Shaping a minibinder for pyridoxamine 5'-phosphate oxidase

Our starting design is an 87-residue minibinder that lays its first and third helices against a Streptomyces pyridoxamine 5'-phosphate oxidase. Every structure and binding outcome here comes from computation, and none has been measured.

The target: MSRATAELPAATRAFLTSPRTAAFTTLRPDGTPHVTPVRFSFDADTGLVRVTTRAGARKAWNVVAGGSAARVALCQADGFRWVTLEGRAAVTDDPARLAEAVRRYTNRYRAAPPAPPDLVVIEIAVDRVLSLNL

The starting design: MKKVEFRFDEDGILYIKYNGKEVRLAKDSPEGILKAAEGLLDLFDEMGPENLRQVKNFFIDNDVNIEDFEDVEDYFYALDSEELEEQ

Predicted structure:
Amino acid sequence: MSRATAELPAATRAFLTSPRTAAFTTLRPDGTPHVTPVRFSFDADTGLVRVTTRAGARKAWNVVAGGSAARVALCQADGFRWVTLEGRAAVTDDPARLAEAVRRYTNRYRAAPPAPPDLVVIEIAVDRVLSLNL
Amino acid sequence: MKKVEFRFDEDGILYIKYNGKEVRLAKDSPEGILKAAEGLLDLFDEMGPENLRQVKNFFIDNDVNIEDFEDVEDYFYALDSEELEEQ
Repeated sequence: MSRATAELPAATRAFLTSPRTAAFTTLRPDGTPHVTPVRFSFDADTGLVRVTTRAGARKAWNVVAGGSAARVALCQADGFRWVTLEGRAAVTDDPARLAEAVRRYTNRYRAAPPAPPDLVVIEIAVDRVLSLNL
Repeated sequence: MKKVEFRFDEDGILYIKYNGKEVRLAKDSPEGILKAAEGLLDLFDEMGPENLRQVKNFFIDNDVNIEDFEDVEDYFYALDSEELEEQ
């Protein structure tokens, strides 16, 4: 269980269960930000955020290029309420971890993610949480 | 069988309509971009392959820029791979 997320307030945890898109920030190799809307799942018990994508997507490539130093941010906002989850990210195509990501995505959005043949999951170990009005 | 419909308004903003839902594809604000992405993904979840292909072809034919919507491309890649598997 991640310490950063183990004691999140109930309102913050409830907000994060809403099946919204979020702004996801990764860094390009030249240090400039790439920000794009994503669907995600958040497991408050383990502190893990999961984002499914194609291996060839910019966000996946940015995480791979960052290696062990790849820090990312994901912000879900609704009007004046928002939560940002920050952490270190890694990409995997491990079948069991992909299956888990697909299951959590499907539970959250009530639809399976698209399944291109190069589907991967970005796993983010959340270590910092920022919020407003939650 | 429900069909996807497309229209441009007088300012050139694309609207996509399917099954009684409509998405405005405007990049006029960060909120607008997030709403467009959310709406497209919601529509695509309901579309069958024929309608999804019509969207893909429309985007290509009309030079619709989807760089801000990487997850939209995932649906098109998945659609293409299904056709290859059926051959």

On the binder's first helix, Ile33, Leu34 and Ala37 gather around target Pro37, while Glu38 pairs with target Arg20, and Asp42 and Asp45 with target Arg39. On the third helix, Glu70 and Asp71 meet target Lys59, Asp74 meets target Arg54, and Ala78 and Ser81 lie along a proline-rich target loop. This design is our first running best. Throughout, residues belong to the binder unless marked as the target's.

1. Asp68 hydrogen-bonds through its backbone to target Thr36, which Phe69 grazes. Can you tell me whether Asp68 to Gln with Phe69 to Leu improves or worsens binding? Neither; the prediction looks neutral. The bond disappears and both new residues only brush the target, suggesting that this binder loop contributes little.

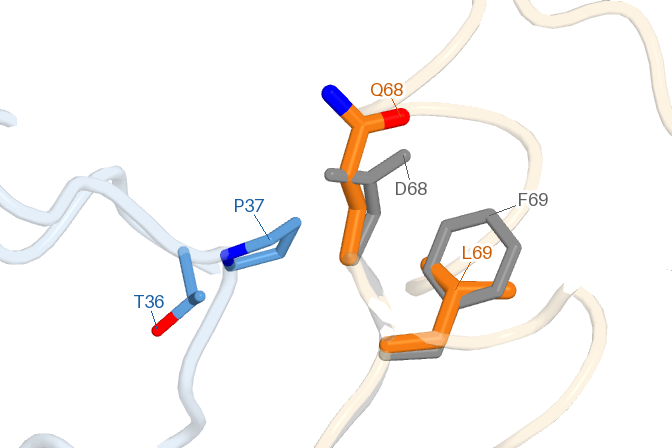
Asp68 to Gln and Phe69 to Leu, with old side chains gray, new ones orange, and target Thr36 and Pro37 blue. In every panel, a dashed line is a polar contact in that particular model; the text follows the consensus of the predictions, so the two can differ.

2. Gly32 has no lasting contact, Glu38 and Asp42 form salt bridges with target Arg20 and Arg39, and Ala78 touches target Ala115 and Pro116. How does a variant with Gly32 to Asp, Glu38 to Asp, Asp42 to Glu and Ala78 to Val compare with the running best? It matches it closely in predicted affinity. Both bridges go, but Asp38 hydrogen-bonds to target Thr21, and Val78 and Tyr77 cover more of the proline-rich loop, perhaps in compensation.

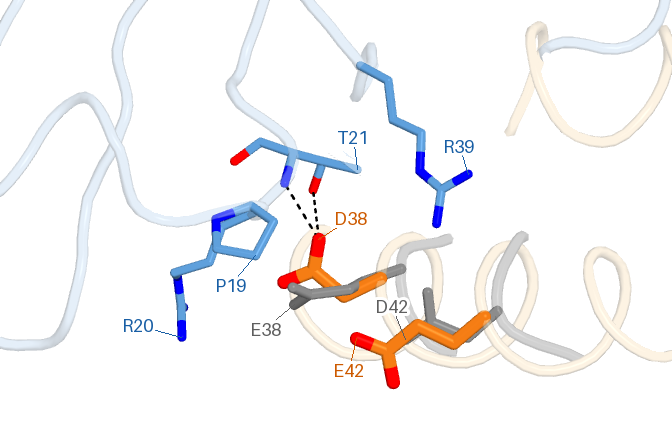
Glu38 to Asp and Asp42 to Glu beside target Arg20, Thr21 and Arg39.

3. Leu41 leans on target Arg39, while Glu70 and Asp74 pair with target Lys59 and Arg54. If we made Leu41 to Glu, Glu70 to Asn and Asp74 to Phe, would you call the result stronger or weaker? Much weaker, as modelled. The binder cannot be placed reliably, so there are no contacts to read. Removing acids that face positive charges is a plausible cause.

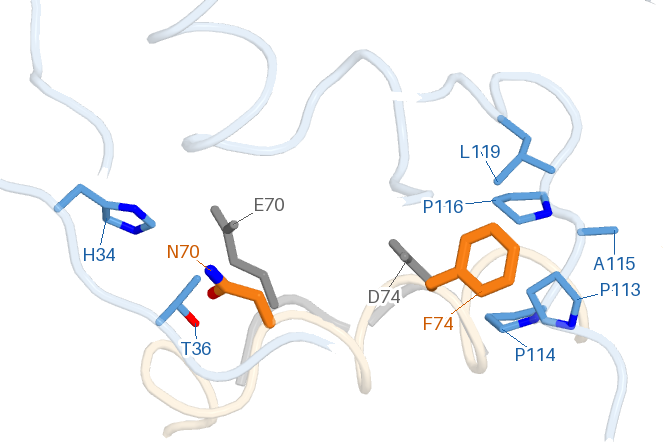
Glu70 to Asn and Asp74 to Phe, laid onto the earlier design's pose near target His34, Thr36 and Pro114.

4. Glu38 pairs with target Arg20, Glu70 holds target Lys59 and the backbone of target Arg58, and Ala78 rests on the proline-rich loop. How do Glu38 to Asp, Glu70 to Asp and Ala78 to Phe change binding? They erode predicted binding severely. The salt bridges survive and Phe78 still meets the loop, but Asp70 lets go of target Ala57 and Arg58. Since Asp38 is tolerated in variant 2, suspicion falls on the shorter reach at 70 or the bulk at 78.

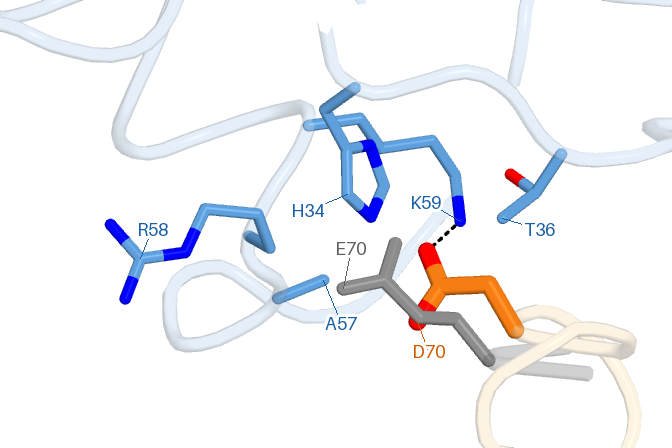
Glu70 to Asp beside target Thr36, Ala57, Arg58 and Lys59.

5. Ile33 touches target Pro37, and Asp42 and Asp45 share target Arg39. Suppose we introduce Ile33 to Leu, Asp42 to Asn and Asp45 to Pro: what happens to binding? It is expected to weaken. Leu33 loses its contact, Asn42 offers target Arg39 an uncharged hydrogen bond, and Pro45 keeps only target Ala111. The lost charge pairing probably matters, and proline may also strain the helix.

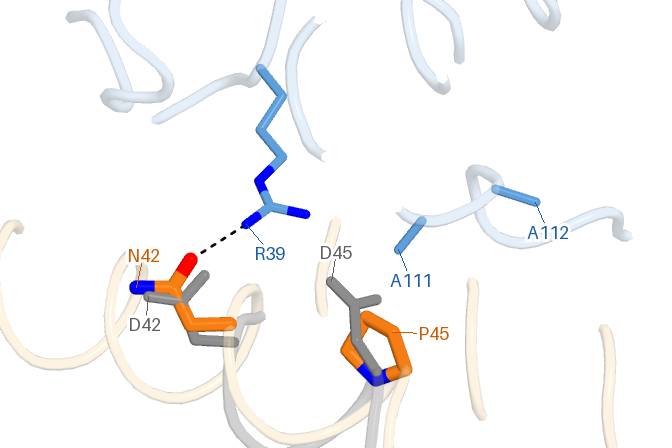
Asp45 to Pro and Asp42 to Asn beside target Arg39, Ala111 and Ala112.

6. Leu34 nestles against target Ala23 and Pro37, while Glu38, Asp42 and Glu70 each pair with a basic target residue. Do Leu34 to Arg, Glu38 to Asn, Asp42 to Pro and Glu70 to Arg improve or worsen binding? They worsen predicted binding greatly, and no trustworthy arrangement emerges. Stripping acids and adding arginines likely sets the binder against this positive surface.

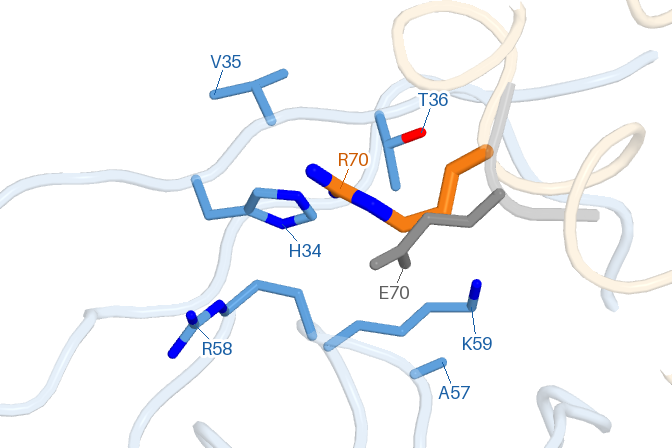
Glu70 to Arg, laid onto the earlier design's pose near target Ala57, Arg58 and Lys59.

7. Ala78 touches target Ala115 and Pro116, and Ser81 touches target Pro117. How does Ala78 to Pro with Ser81 to Arg compare with the running best? It falls short in computed affinity. Neither new residue holds the loop, and Tyr77 trades target Arg54 for target Pro116 and Pro117. A distorted helix or an oversized arginine could explain the shift.

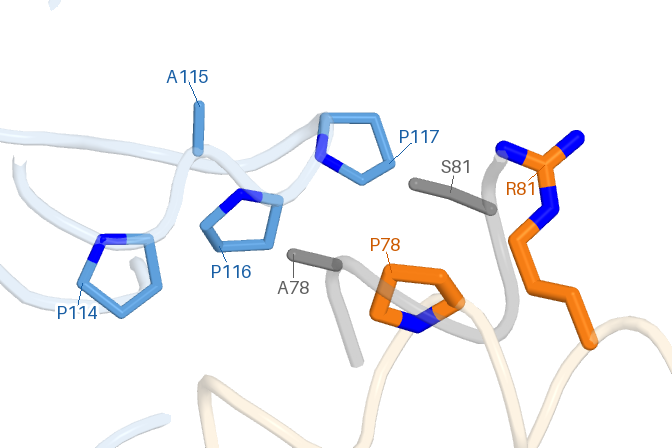
Ala78 to Pro and Ser81 to Arg along target Pro114 through Pro117.

8. Glu70 grips target Ala57 through Lys59, and Asp74 bridges to target Arg54. With Glu70 to His and Asp74 to Glu, would you call the binder stronger or weaker? Far weaker, by prediction. His70 hydrogen-bonds to target Lys59, and Glu74 to target Thr53 and the backbone of target Arg54, but neither forms a salt bridge. Keeping a charge, as at 74, apparently need not preserve its pairing.

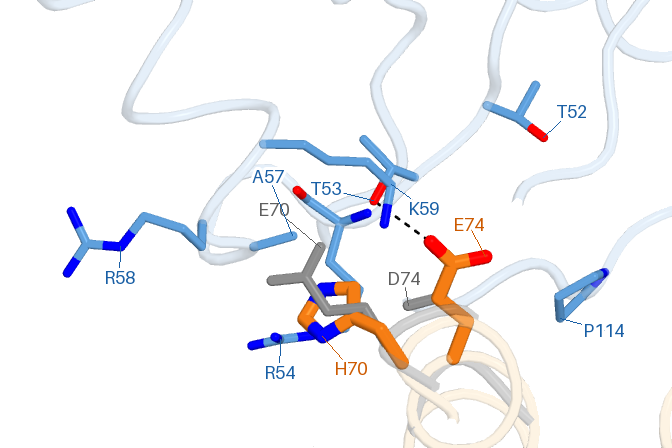
Asp74 to Glu and Glu70 to His beside target Thr53, Arg54 and Lys59.

9. Leu34 covers target Ala23 and Pro37, and Asp74 sits against target Arg54 and Pro114. What do Leu34 to Asp and Asp74 to Leu do to binding? They erode it sharply in the model. Asp34 hardly reaches the target, and Leu74 lies snugly but cannot form the salt bridge. The likely trouble is a charge on a nonpolar patch, together with a hydrocarbon where a charge is useful.

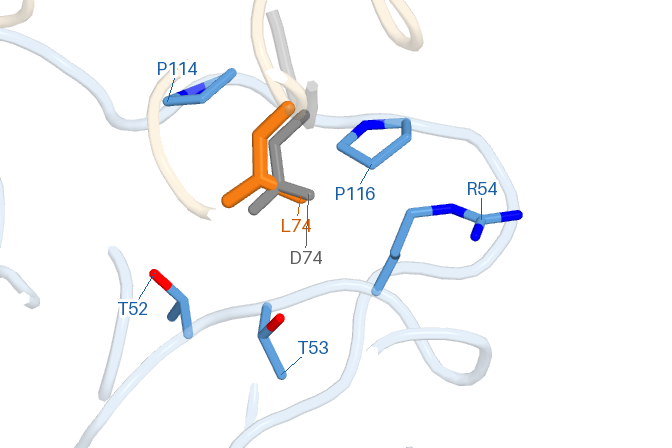
Asp74 to Leu among target Thr53, Arg54, Pro114 and Pro116.

10. Take Leu34 again, on target Ala23 and Pro37, and Glu70, bonded to target Arg58 and Lys59. Suppose we try Leu34 to Ile and Glu70 to Gln: what happens? Binding is predicted to weaken. Ile34 keeps the same partners, but Gln70 merely skims the surface, and Asp74 loses its bridge to target Arg54. That points toward the missing charge at 70, without isolating it.

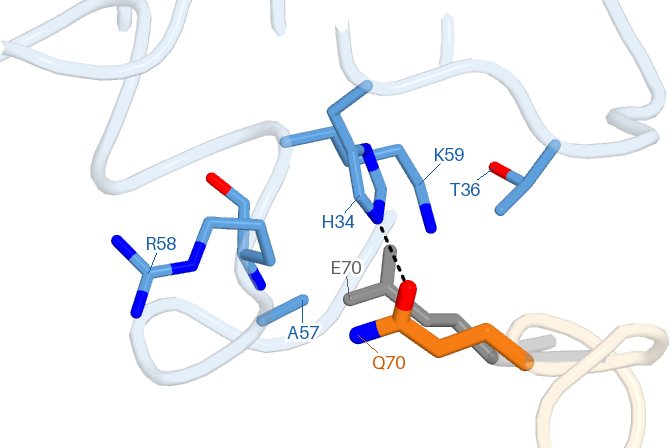
Glu70 to Gln near target His34, Thr36, Arg58 and Lys59.

11. Glu38, Asp42, Glu70 and Asp74 pair with target Arg20, Arg39, Lys59 and Arg54, respectively. Can you tell whether Glu38 to Arg, Asp42 to Pro, Glu70 to Val and Asp74 to Tyr improve or worsen binding? They worsen computed binding drastically. The binder finds no dependable position, presumably because both helices lose their charge partners at once.

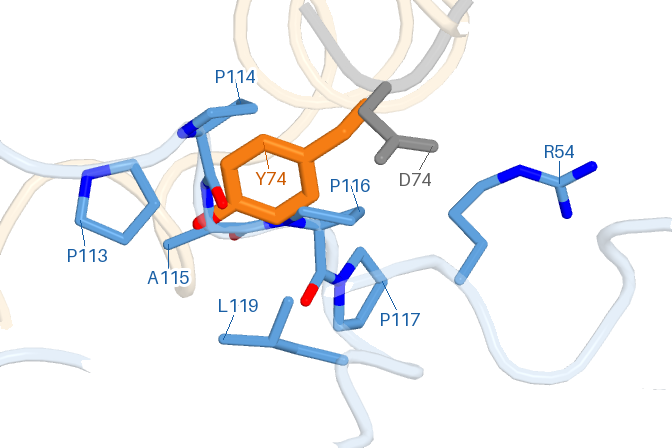
Asp74 to Tyr, laid onto the earlier design's pose near target Arg54, Pro114 and Pro116.

12. Glu46 has no regular target partner, and Ser81 touches target Pro117. How does Glu46 to Leu with Ser81 to Ala compare with the running best? It outperforms it in predicted affinity, and both replacements carry forward. Ala81 keeps target Pro117, Leu46 stays unengaged, and Leu34 adds target Ala22. Alanine favors helices and suits a nonpolar proline ring, though either replacement could be responsible.

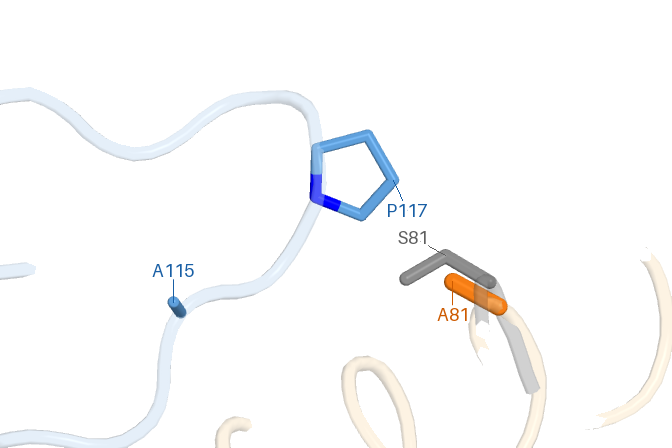
Ser81 to Ala beside target Ala115 and Pro117.

13. Tyr77 lies against target Arg54, while Phe8, Ile13 and Ile66 have no lasting target contact. Given Phe8 to Tyr, Ile13 to Val, Ile66 to Leu and Tyr77 to Glu, is the result stronger or weaker? Stronger, as modelled, and it becomes the running best. Of the new residues only Glu77 touches the target, still at Arg54, and binder Asp68 loses its backbone bond. An acid beside arginine may help, although no salt bridge appears there; so may changes within the binder's fold.

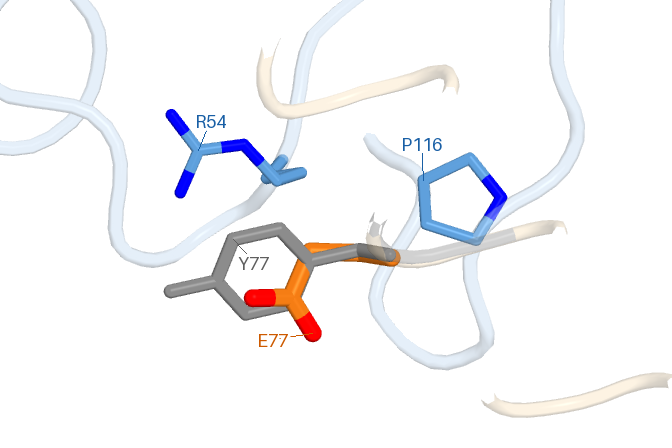
Tyr77 to Glu beside target Arg54 and Pro116.

14. Leu34 now touches target Ala22, Ala23 and Pro37, and Ala78 spans target Pro114 through Pro116. How do Leu34 to Phe and Ala78 to Trp change binding? They erode predicted binding. Both rings keep those partners, but Tyr75 loses a hydrogen bond that the running best makes to target Arg39. Perhaps the extra bulk nudges the helices out of place.

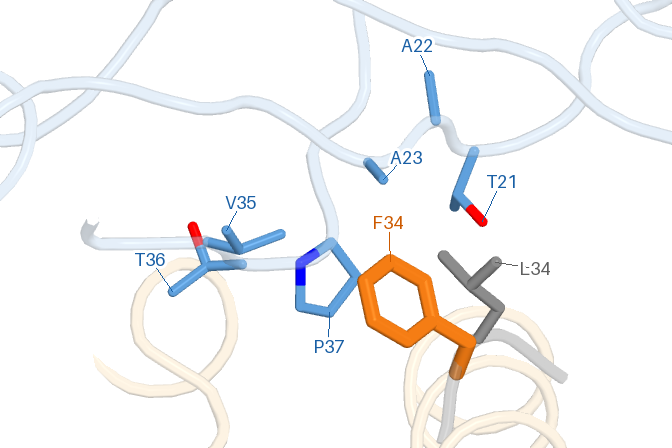
Leu34 to Phe among target Ala22, Ala23 and Pro37.

15. Leu25, Asn51 and Asn65 have no settled contact with the target. Suppose we introduce Leu25 to Phe, Asn51 to Gln and Asn65 to Asp: what happens to binding? Little change is predicted, and the running best stands. Asp74 gains a hydrogen bond to target Thr53, but the new residues stay out of the interface, which may be why so little follows.

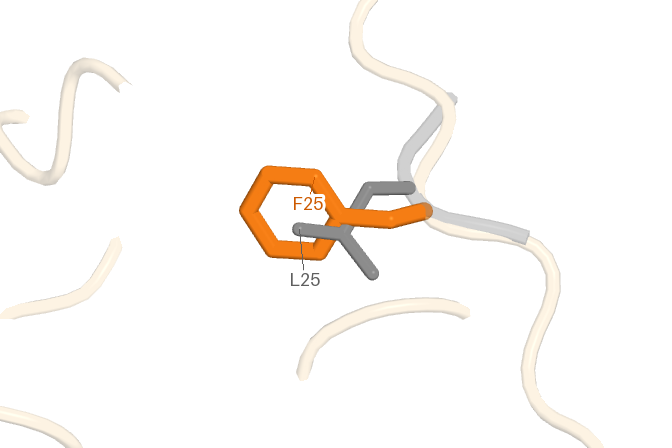
Leu25 to Phe, with no target residue near enough to draw.

16. Glu38 holds target Arg20 and Thr21, Leu41 meets target Arg39, and Ala81 meets target Pro117. Do Glu38 to Asp, Leu41 to Ile and Ala81 to Thr improve or worsen binding? They worsen it greatly in the prediction. Asp38 keeps target Thr21 but loses target Arg20, Ile41 retains its partner, Thr81 scarcely reaches its proline, and Tyr75 loses its bond to target Arg39. Variant 2 tolerates Asp38 without the bridge, so isoleucine and threonine, which branch near the backbone and suit helices less well, may share the blame.

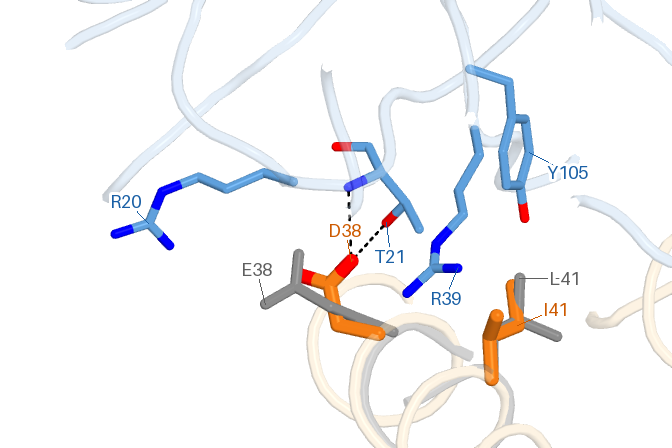
Glu38 to Asp and Leu41 to Ile beside target Arg20, Thr21, Arg39 and Tyr105.

17. Leu25, Lys27 and Glu82 have no regular target partners. How does a variant with Leu25 to Phe, Lys27 to Thr and Glu82 to Leu compare with the running best? It comes out ahead in predicted affinity, and all three are kept. None engages the target, yet Glu70 gains a hydrogen bond to the backbone of target Lys59, and Asp74 to target Thr53. Phe25 and the latter bond also appear in neutral variant 15, so the other replacements may act indirectly; the contacts do not show how.

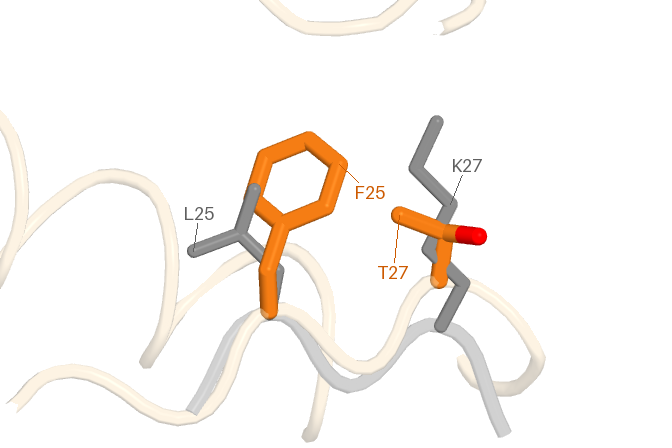
Leu25 to Phe and Lys27 to Thr, with no target residue near enough to draw.

Variant 17 is the overall best. It combines the replacements of variants 12, 13 and 17 and is predicted to bind far better than the start, with a confidently modelled interface.

The final design: MKKVEFRYDEDGVLYIKYNGKEVRFATDSPEGILKAAEGLLDLFDLMGPENLRQVKNFFIDNDVNLEDFEDVEDYFEALDALELEEQ

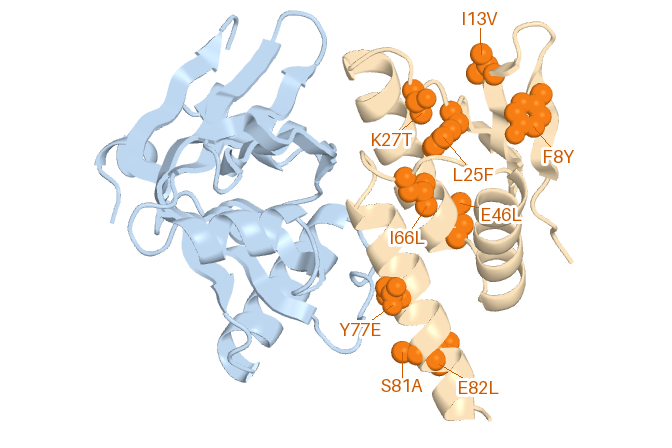
The whole final complex, with the target pale blue, the binder pale orange, and side chains that differ from the start as orange spheres.

So what does this target want? The predictions favor two helices that set acids against its basic residues. On the binder's third helix, that means Glu70 and Asp71 at target Lys59, and Glu73, Asp74 and Glu77 around target Arg54. On the first, it means Glu38 at target Arg20, with Asp42 and Asp45 at target Arg39, supported by binder Leu41 and Tyr75. Glu70 and Asp74 look especially demanding: every variant replacing either fares worse, even with another acid, though always alongside other replacements.

Between the charges, the predictions favor modest nonpolar side chains: Ile33, Leu34 and Ala37 around target Pro37, and small residues at binder positions 78 and 81 along the proline-rich loop. Positions outside the interface deserve attention too, since every improved variant includes some. What the predictions disfavor is proline in the contact helices, added positive charge facing the target, a charge at binder position 34, and large rings at 34 or 78.